# Fitting an antibody to a bacterial MoaD/ThiS family protein

The target is a bacterial MoaD/ThiS family protein: MHIVVRLHGSFRVGRFREELRPYPEGTTAAQVVLDLDIPLNQPDIVIVNDERATLDRVLRDGDLLALFPLVAGG

The starting binder is an antibody Fv: VH: EVKLEESGGGLVQPGGSMKLSCVASGFTYDDYSFNWVRQSPEKGLEWVAEIKHEDDKFVTYYAESVKGRFTISSDKSKRSVYLQMNNLRAEDTGIYFCSLTVYFYAYWGQGTLVTVSS VL: QAVVTQESALTTSPGETVTLTCRSSTGAIKSLKDANWVQEKPDHLFTGLIGGYGVRIPGVPARFSGSLIGDKAALTITGAQTDDEAIYFCALRLNNQWVFGGGTKLTVL

Computed backbone of the complex, before any changes:
């Protein structure tokens, strides 16, 4: 299956802004995060299509996964 | 800690002009928006204008009541937003708040009073 | 002209659960994407509570939650405290404009 992955803030550094990526059927948002070398405690807001989700969300073909880091001062 | 400080309010006559400023600190993001919102006893909270930043581009939106008279602008390097208010009317009187939205989080300043009176 | 409608006043007691609602004149609210809640305390002290998609603003107590109930946006305070006595505003994005409700005055007795 193919997932559109959209990254925000610091997640873009050394990666991409948006990319269509192949994953096995049954892949979760957490598994995509790990595939991108992002520690699981760094995504603060996870959006799948137009819906707030959690990292245990099982993704479907054609889903858009948007990942937002924790908002920090400084 | 996100911190917002408004300035530039005061007393002005009808037909006059005024420029409000807001400085935001404690954030470093490429996607964000500033909003000006005003409060008056007669109308409660009323949204005035928005400048929305995405990448190196921005889009502005205005309430119908201020279109053609007010201009929102920003200086990304200073993390500042401005509201240029021209041809002021008595109904523009109120406390003007700067609000910053980063992703889905909205932060508010303490407001600056604008009084338009003869 | 779009209108956002809220209860004008509600009364609750410490420890009770209270729900404030937010309705759009343009139709049913089907997503919390552009539904925000803000608290006003004296003197004109505004604090964001709930952002888009029901996201709780960092530092806001967990007793505050945003949800969709039927065709309305809702703010629920689970275990209200006397310090929650305030005016609560809903804001919706309608046709690329933000529209605020009239605010709900919450009394905690």

Numbering runs sequentially along each chain, with antibody residues marked VH or VL. The target's site includes hydrophobic strand residues I45, I47, F68 and P69, and a tail running from L70 to G74. Polar and charged groups come from H8, R12, R17, D44, D50 and R52.

All structures and binding effects here are computed, and none has been measured. Each trial alters the parent sequence, meaning the best design up to that point.

## The R12 edge and its neighbours

What does VH D30E do to a CDR-H1 aspartate that forms a salt bridge with the target's R12?

Prediction: The model finds binding about as likely as before, and the parent sequence stays. The longer glutamate keeps the bridge, rests against G9 and hydrogen bonds to its backbone. Elsewhere, VL G54 loses its backbone hydrogen bond to R52, which may offset any gain.

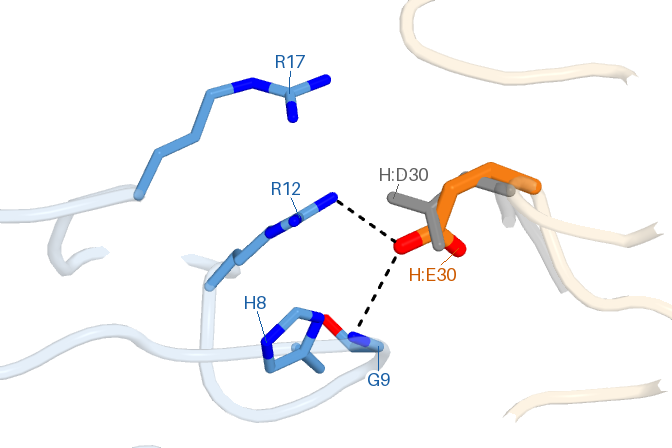
VH D30E near H8, G9, R12 and R17, with the old side chain gray, the new one orange and target residues blue. These views use one predicted model apiece and draw its polar contacts as dashes; some don't hold up in repeat predictions, and the text doesn't count them.

What happens when VH Y105H and VL V55Q arrive together? The tyrosine hydrogen bonds to D44 and lies against I45 and V71, while the valine meets I45 and R52.

Prediction: This pair is less likely to bind, by the model, and is dropped. Neither new residue can be placed reliably. Making both neighbours of I45 more polar may hurt, but the swaps cannot be judged separately.

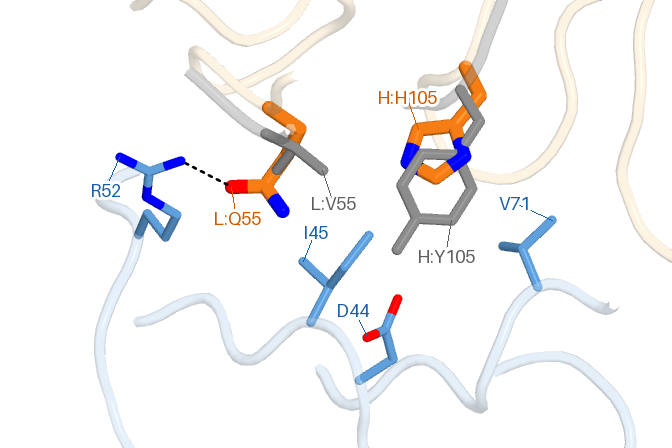
VL V55Q and VH Y105H with target residues D44, I45, R52 and V71.

Does VH F58Y matter, at a CDR-H2 position with no consistent hold on the target?

Prediction: The modelled chance of binding hardly moves, so phenylalanine stays. Tyrosine finds no lasting partner either, and although VH D55 gains a salt bridge with R12, no overall benefit follows.

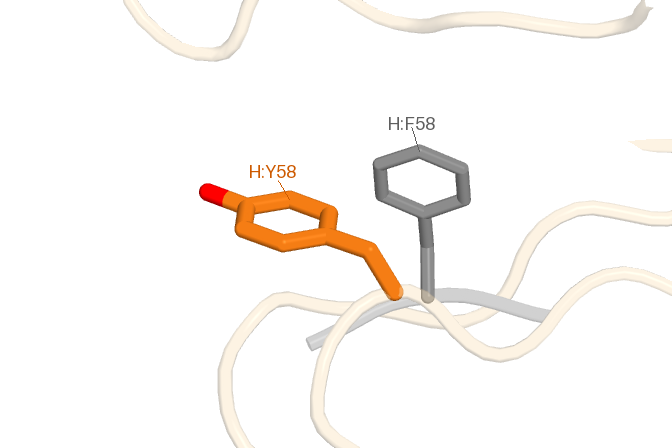
VH F58Y, with no target residue near enough to be drawn.

## The strand surface and the tail

How does VH F104Y change a CDR-H3 ring that sits on I45, I47 and F68?

Prediction: It leaves the design about as likely to bind, by the model, and is not adopted. Tyrosine still covers I45 and F68, though not I47, suggesting that this spot tolerates a hydroxyl without rewarding it.

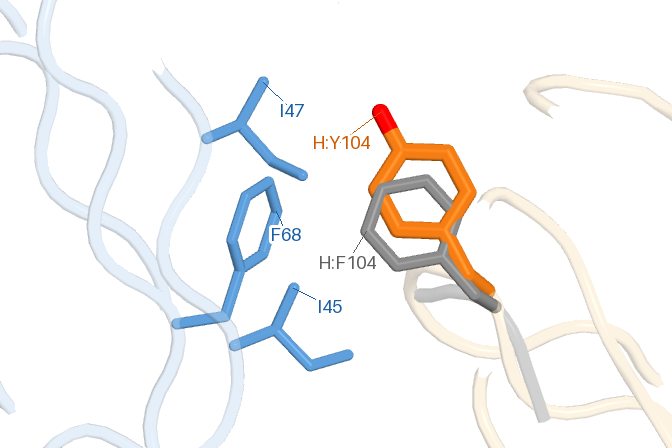
VH F104Y beside target residues I45, I47 and F68.

What about VH G26Y, where a CDR-H1 glycine only grazes A72, G73 and G74?

Prediction: The model makes this design more likely to bind, and Y26 joins the parent sequence. The ring settles against A72, plausibly giving the tail a surface that glycine cannot offer. VH D56 also gains a salt bridge with R17 and VH F104 leaves I47, so the effect may not be purely local.

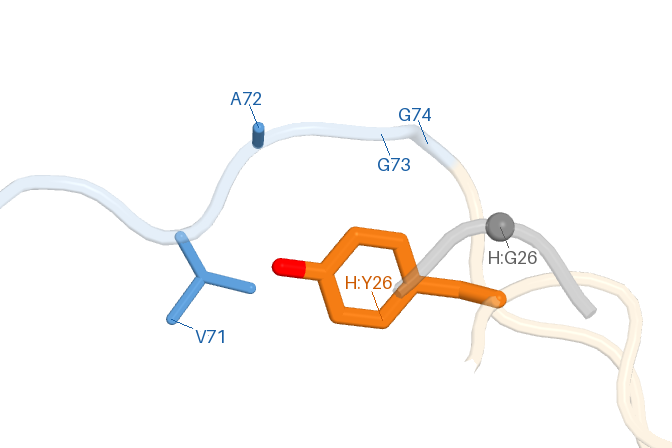
VH G26Y alongside the target's V71, A72, G73 and G74.

## The charged borders and CDR-L2

VH D31 forms a salt bridge with R12. What comes of lengthening it with D31E?

Prediction: Binding becomes more likely in the model, and E31 is carried forward. Glutamate hydrogen bonds to H8, and later models of designs carrying it show the R12 bridge as well. The extra methylene probably gives the acid the reach it needs.

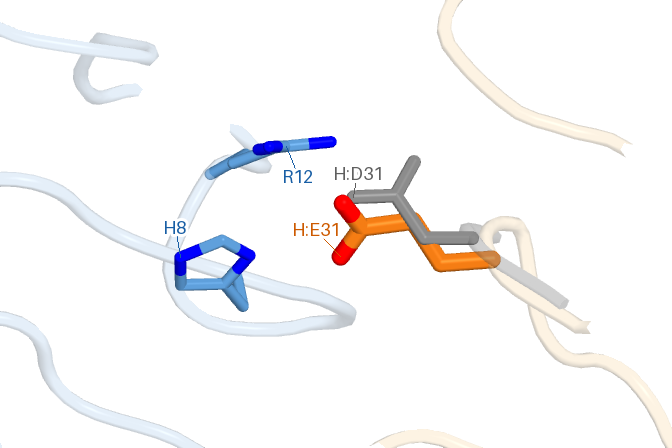
VH D31E with target residues H8 and R12.

What follows when VL V55A trims the valine lying against I45 and R52?

Prediction: By the model, binding is neither more nor less likely, and valine remains. Alanine only brushes those residues, so close packing here seems to contribute little.

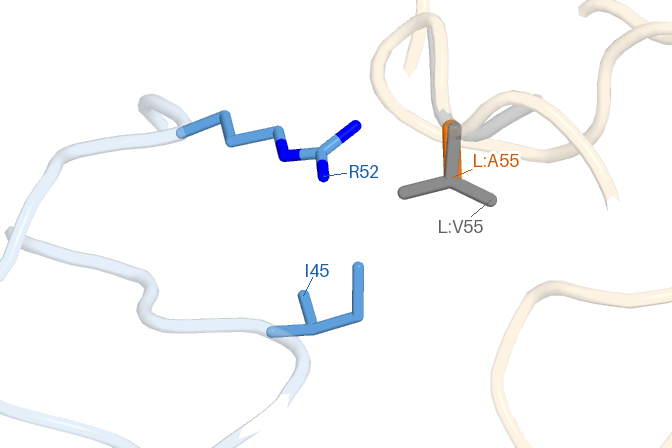
VL V55A next to the target's I45 and R52.

And if VL V55W enlarges that same valine, alongside VH Y29M? The old VH tyrosine rests on V71 and hydrogen bonds to the backbone of A72.

Prediction: The model rates the pair far less likely to bind, and both swaps are discarded. Methionine makes no stable contact, while tryptophan still meets I45 and R52. Lost contact with the tail, awkward bulk in CDR-L2, or both could be responsible.

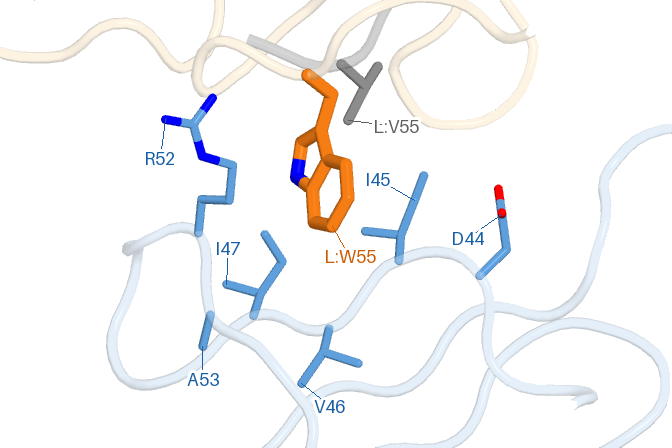
VL V55W among target residues D44, I45, V46, I47, R52 and A53.

VL Y53 lies against I47 and D50 and hydrogen bonds to the latter. How does Y53R fare beside that acid?

Prediction: It is far less likely to bind, by the model, so tyrosine stays. Arginine touches both residues and forms a salt bridge with D50, and VH F104 returns to I47. However, VL S31 loses a hydrogen bond it makes to D50 in the parent sequence. The charge pair apparently cannot replace a rigid ring and the bonding around it.

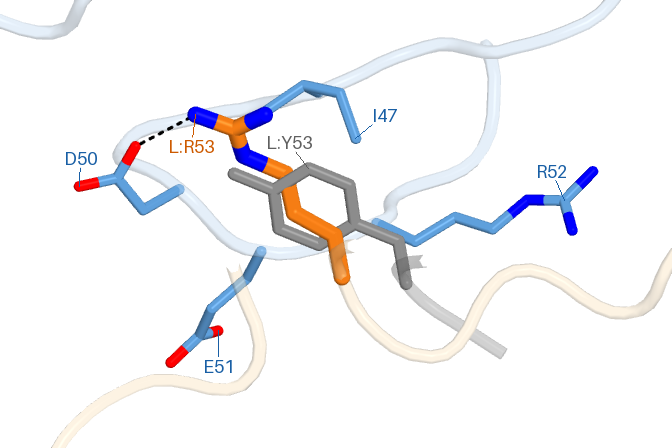
VL Y53R with the target's I47, D50, E51 and R52.

## Aromatic side chains across the site

What does VH Y26F change? In this model of the parent sequence, the tyrosine only skims G74.

Prediction: The computed likelihood of binding is about the same, and Y26 is retained. Phenylalanine leans on V71 and A72, which suggests that the hydroxyl is dispensable.

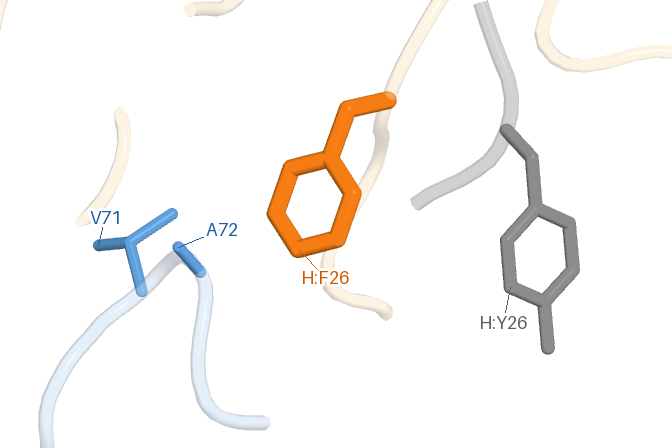
VH Y26F beside target residues V71 and A72.

VH Y29F also removes a hydroxyl, from the ring that touches V71 and hydrogen bonds to the A72 backbone. What is the effect?

Prediction: The model sees no real shift in the chance of binding, and the parent sequence stands. Phenylalanine keeps V71 and gives up the hydrogen bond, which therefore seems to be worth little.

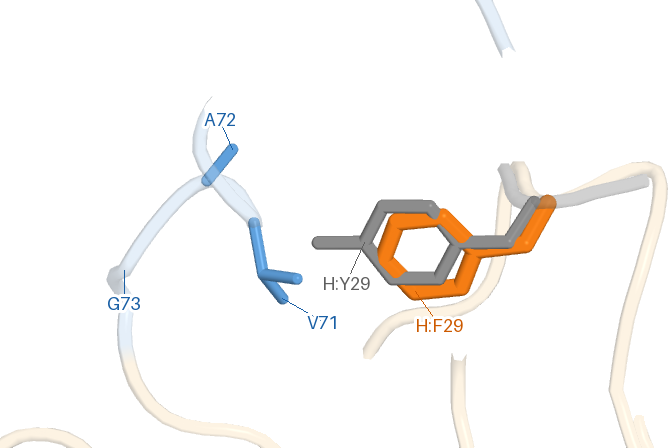
VH Y29F near the target's V71, A72 and G73.

What if VH F104T puts a small polar residue where the ring now covers I45 and F68?

Prediction: Binding is less likely, by the model, and F104 stays. Threonine touches the same residues but presumably buries less of their surface. VL Y53 also loses its hydrogen bond to D50. New contacts from VH D30 to G9 and the S10 backbone, and from VH E31 to the G9 backbone, do not make up the difference.

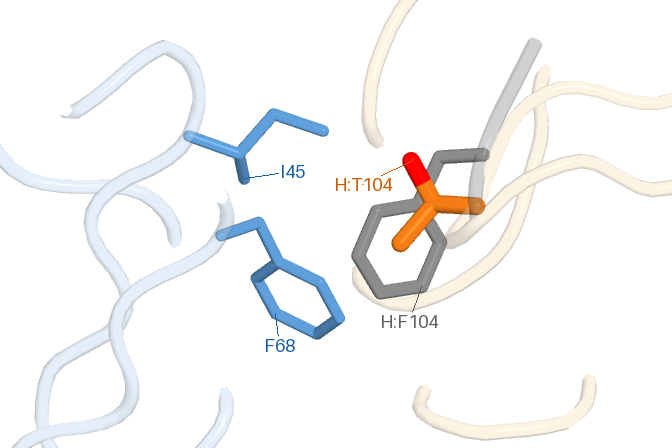
VH F104T against target residues I45 and F68.

How does VL Y53V compare with the tyrosine that spans I47 and D50?

Prediction: Valine makes the design less likely to bind in the model and is set aside. It keeps I47, which VH F104 also regains, but the contact with D50 disappears, as does the bond from VL S31. Hydrophobic contact with I47 alone seems insufficient.

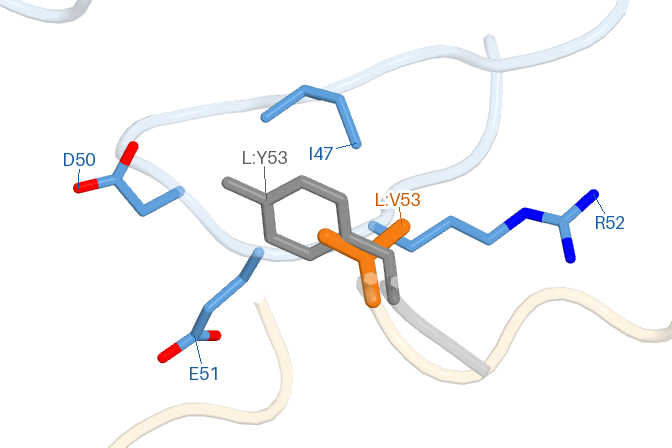
VL Y53V with the target's I47, D50, E51 and R52.

## CDR-H3 and the flanking loops

What do VH Y29E and VH Y105R do together? The first tyrosine contacts V71 and the A72 backbone, and the second hydrogen bonds to D44 while touching I45 and V71.

Prediction: Together they are more likely to bind, by the model, and both enter the parent sequence. E29 keeps contact with V71. R105 trades the ring's packing for a salt bridge with D44, despite sitting near the like charge of R52. That bridge is a plausible source of the gain, but neither swap is tested alone.

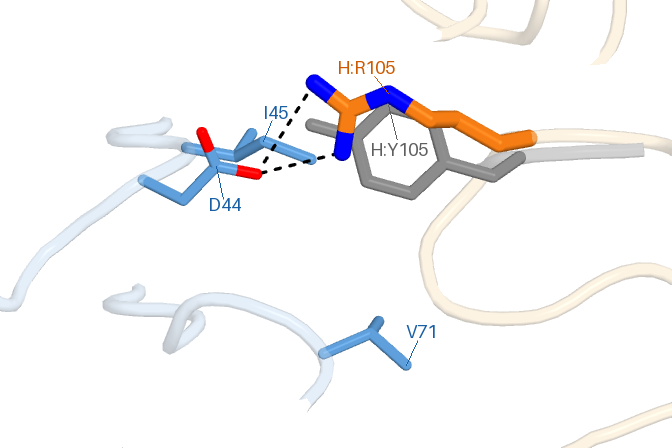
VH Y105R with target residues D44, I45 and V71.

VH Y103 nestles among H8, F68, P69 and V71 and hydrogen bonds to the G9 backbone. What does Y103M do there?

Prediction: The model judges it less likely to bind, so tyrosine remains. Methionine retains F68, P69 and V71 but loses H8 and G9. VH V102 also slips off V71, and VL V55 off R52. A ring with a polar tip probably links the hydrophobic patch to its border in a way methionine cannot.

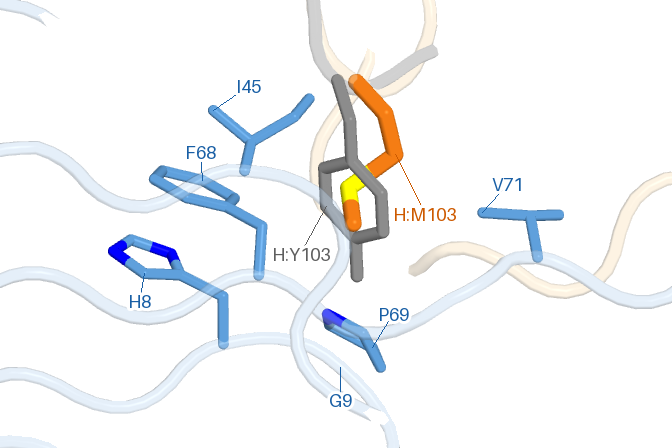
VH Y103M among the target's H8, G9, I45, F68, P69 and V71.

What about VL Y53T, which puts a shorter hydroxyl-bearing side chain in place of the tyrosine on I47 and D50?

Prediction: Threonine leaves binding less likely, by the model, and is not kept. It touches I47 but misses D50, and VL S31 again loses its bond, although VH F104 picks up I47 and VH R105 picks up I45. Tyrosine's combination of ring, reach and hydroxyl seems to be what suits this position.

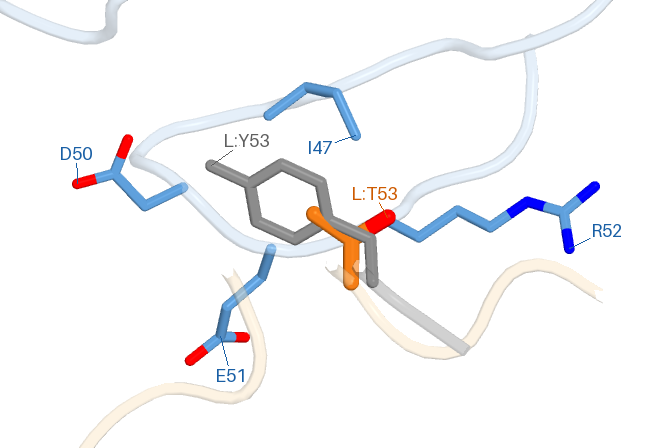
VL Y53T beside target residues I47, D50, E51 and R52.

How does CDR-H1 respond to VH Y26P with VH E31P? Here Y26 lightly brushes G73 and G74, while E31 hydrogen bonds to H8 and forms a salt bridge with R12.

Prediction: In the model the proline pair is less likely to bind, and the parent sequence holds. P26 merely grazes A72 and P31 grazes H8, while VH D30 takes up a bridge with R12. Lost side chain contacts or a constrained backbone could explain it, and either swap could contribute.

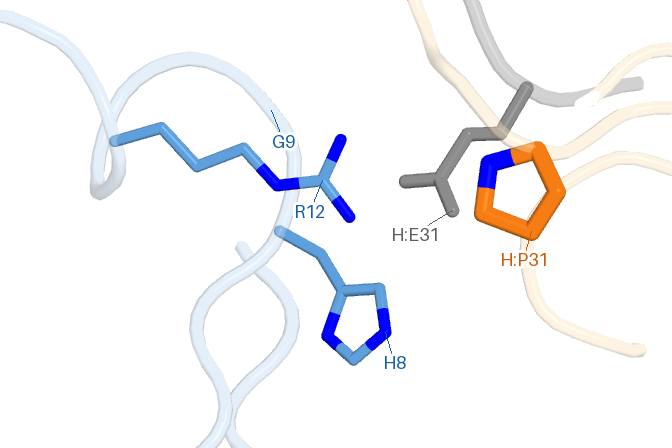
VH E31P with the target's H8, G9 and R12.

What happens when VH E31D and VH R105Y restore the starting residues? At present, E31 engages H8 and R12, and R105 pairs with D44 close to R52.

Prediction: The reversion is less likely to bind, by the model, so E31 and R105 stay. D31 scarcely reaches H8, while Y105 recovers its D44 hydrogen bond and its packing on I45 and V71. VH D30 gains hydrogen bonds to H8 and the G9 backbone, and VH Y26 meets V71 as VH E29 leaves it. The loss fits the earlier gain from D31E, so it does not establish the value of R105 alone.

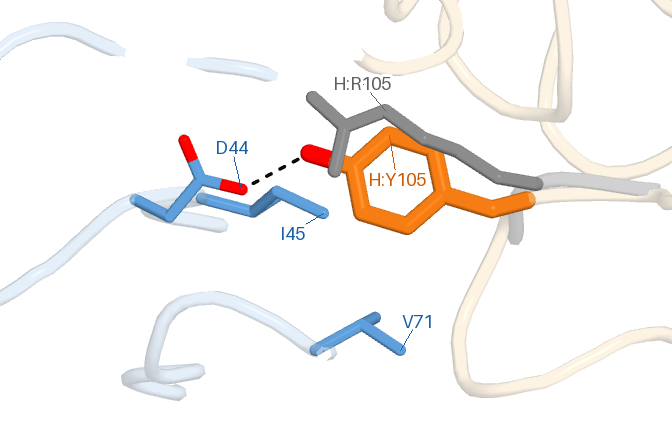
VH R105Y near target residues D44, I45 and V71.

## What this target wants

The best design overall carries VH G26Y, Y29E, D31E and Y105R: VH: EVKLEESGGGLVQPGGSMKLSCVASYFTEDEYSFNWVRQSPEKGLEWVAEIKHEDDKFVTYYAESVKGRFTISSDKSKRSVYLQMNNLRAEDTGIYFCSLTVYFRAYWGQGTLVTVSS VL: QAVVTQESALTTSPGETVTLTCRSSTGAIKSLKDANWVQEKPDHLFTGLIGGYGVRIPGVPARFSGSLIGDKAALTITGAQTDDEAIYFCALRLNNQWVFGGGTKLTVL

By the model, it is far more likely to bind than the starting antibody, though confidence in its predicted interface is only moderate.

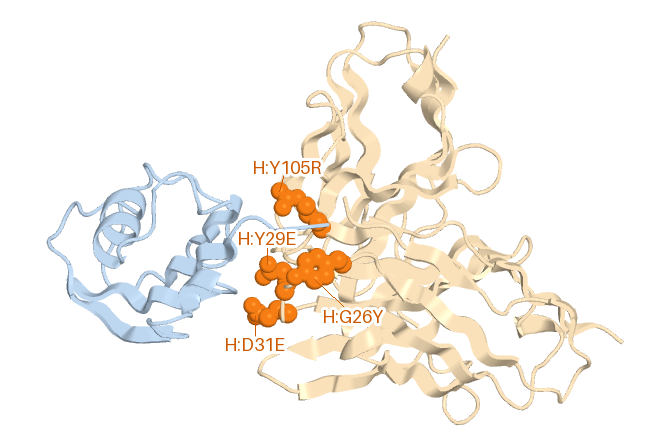
The whole final complex, with the target pale blue, the binder pale orange and side chains that differ from the start as orange spheres.

The predictions favor an aromatic core. That means tyrosine at VH 103 between the F68 patch and H8, a ring at VH 104 over I45 and F68, and tyrosine at VL 53 across I47 and D50. Beside the tail, either tyrosine or phenylalanine serves at VH 26.

At the borders, they favor glutamate at VH 31 to reach H8 and R12. Arginine at VH 105, facing D44, is supported only in combination with glutamate at VH 29. VH D55 keeps its salt bridge with R17, though that position is never varied, and VL 55 accepts valine or alanine.

The swaps to avoid, by the model, are those that replace the core rings with smaller or more flexible side chains. Even a new salt bridge can accompany a large predicted loss, as arginine at VL 53 shows.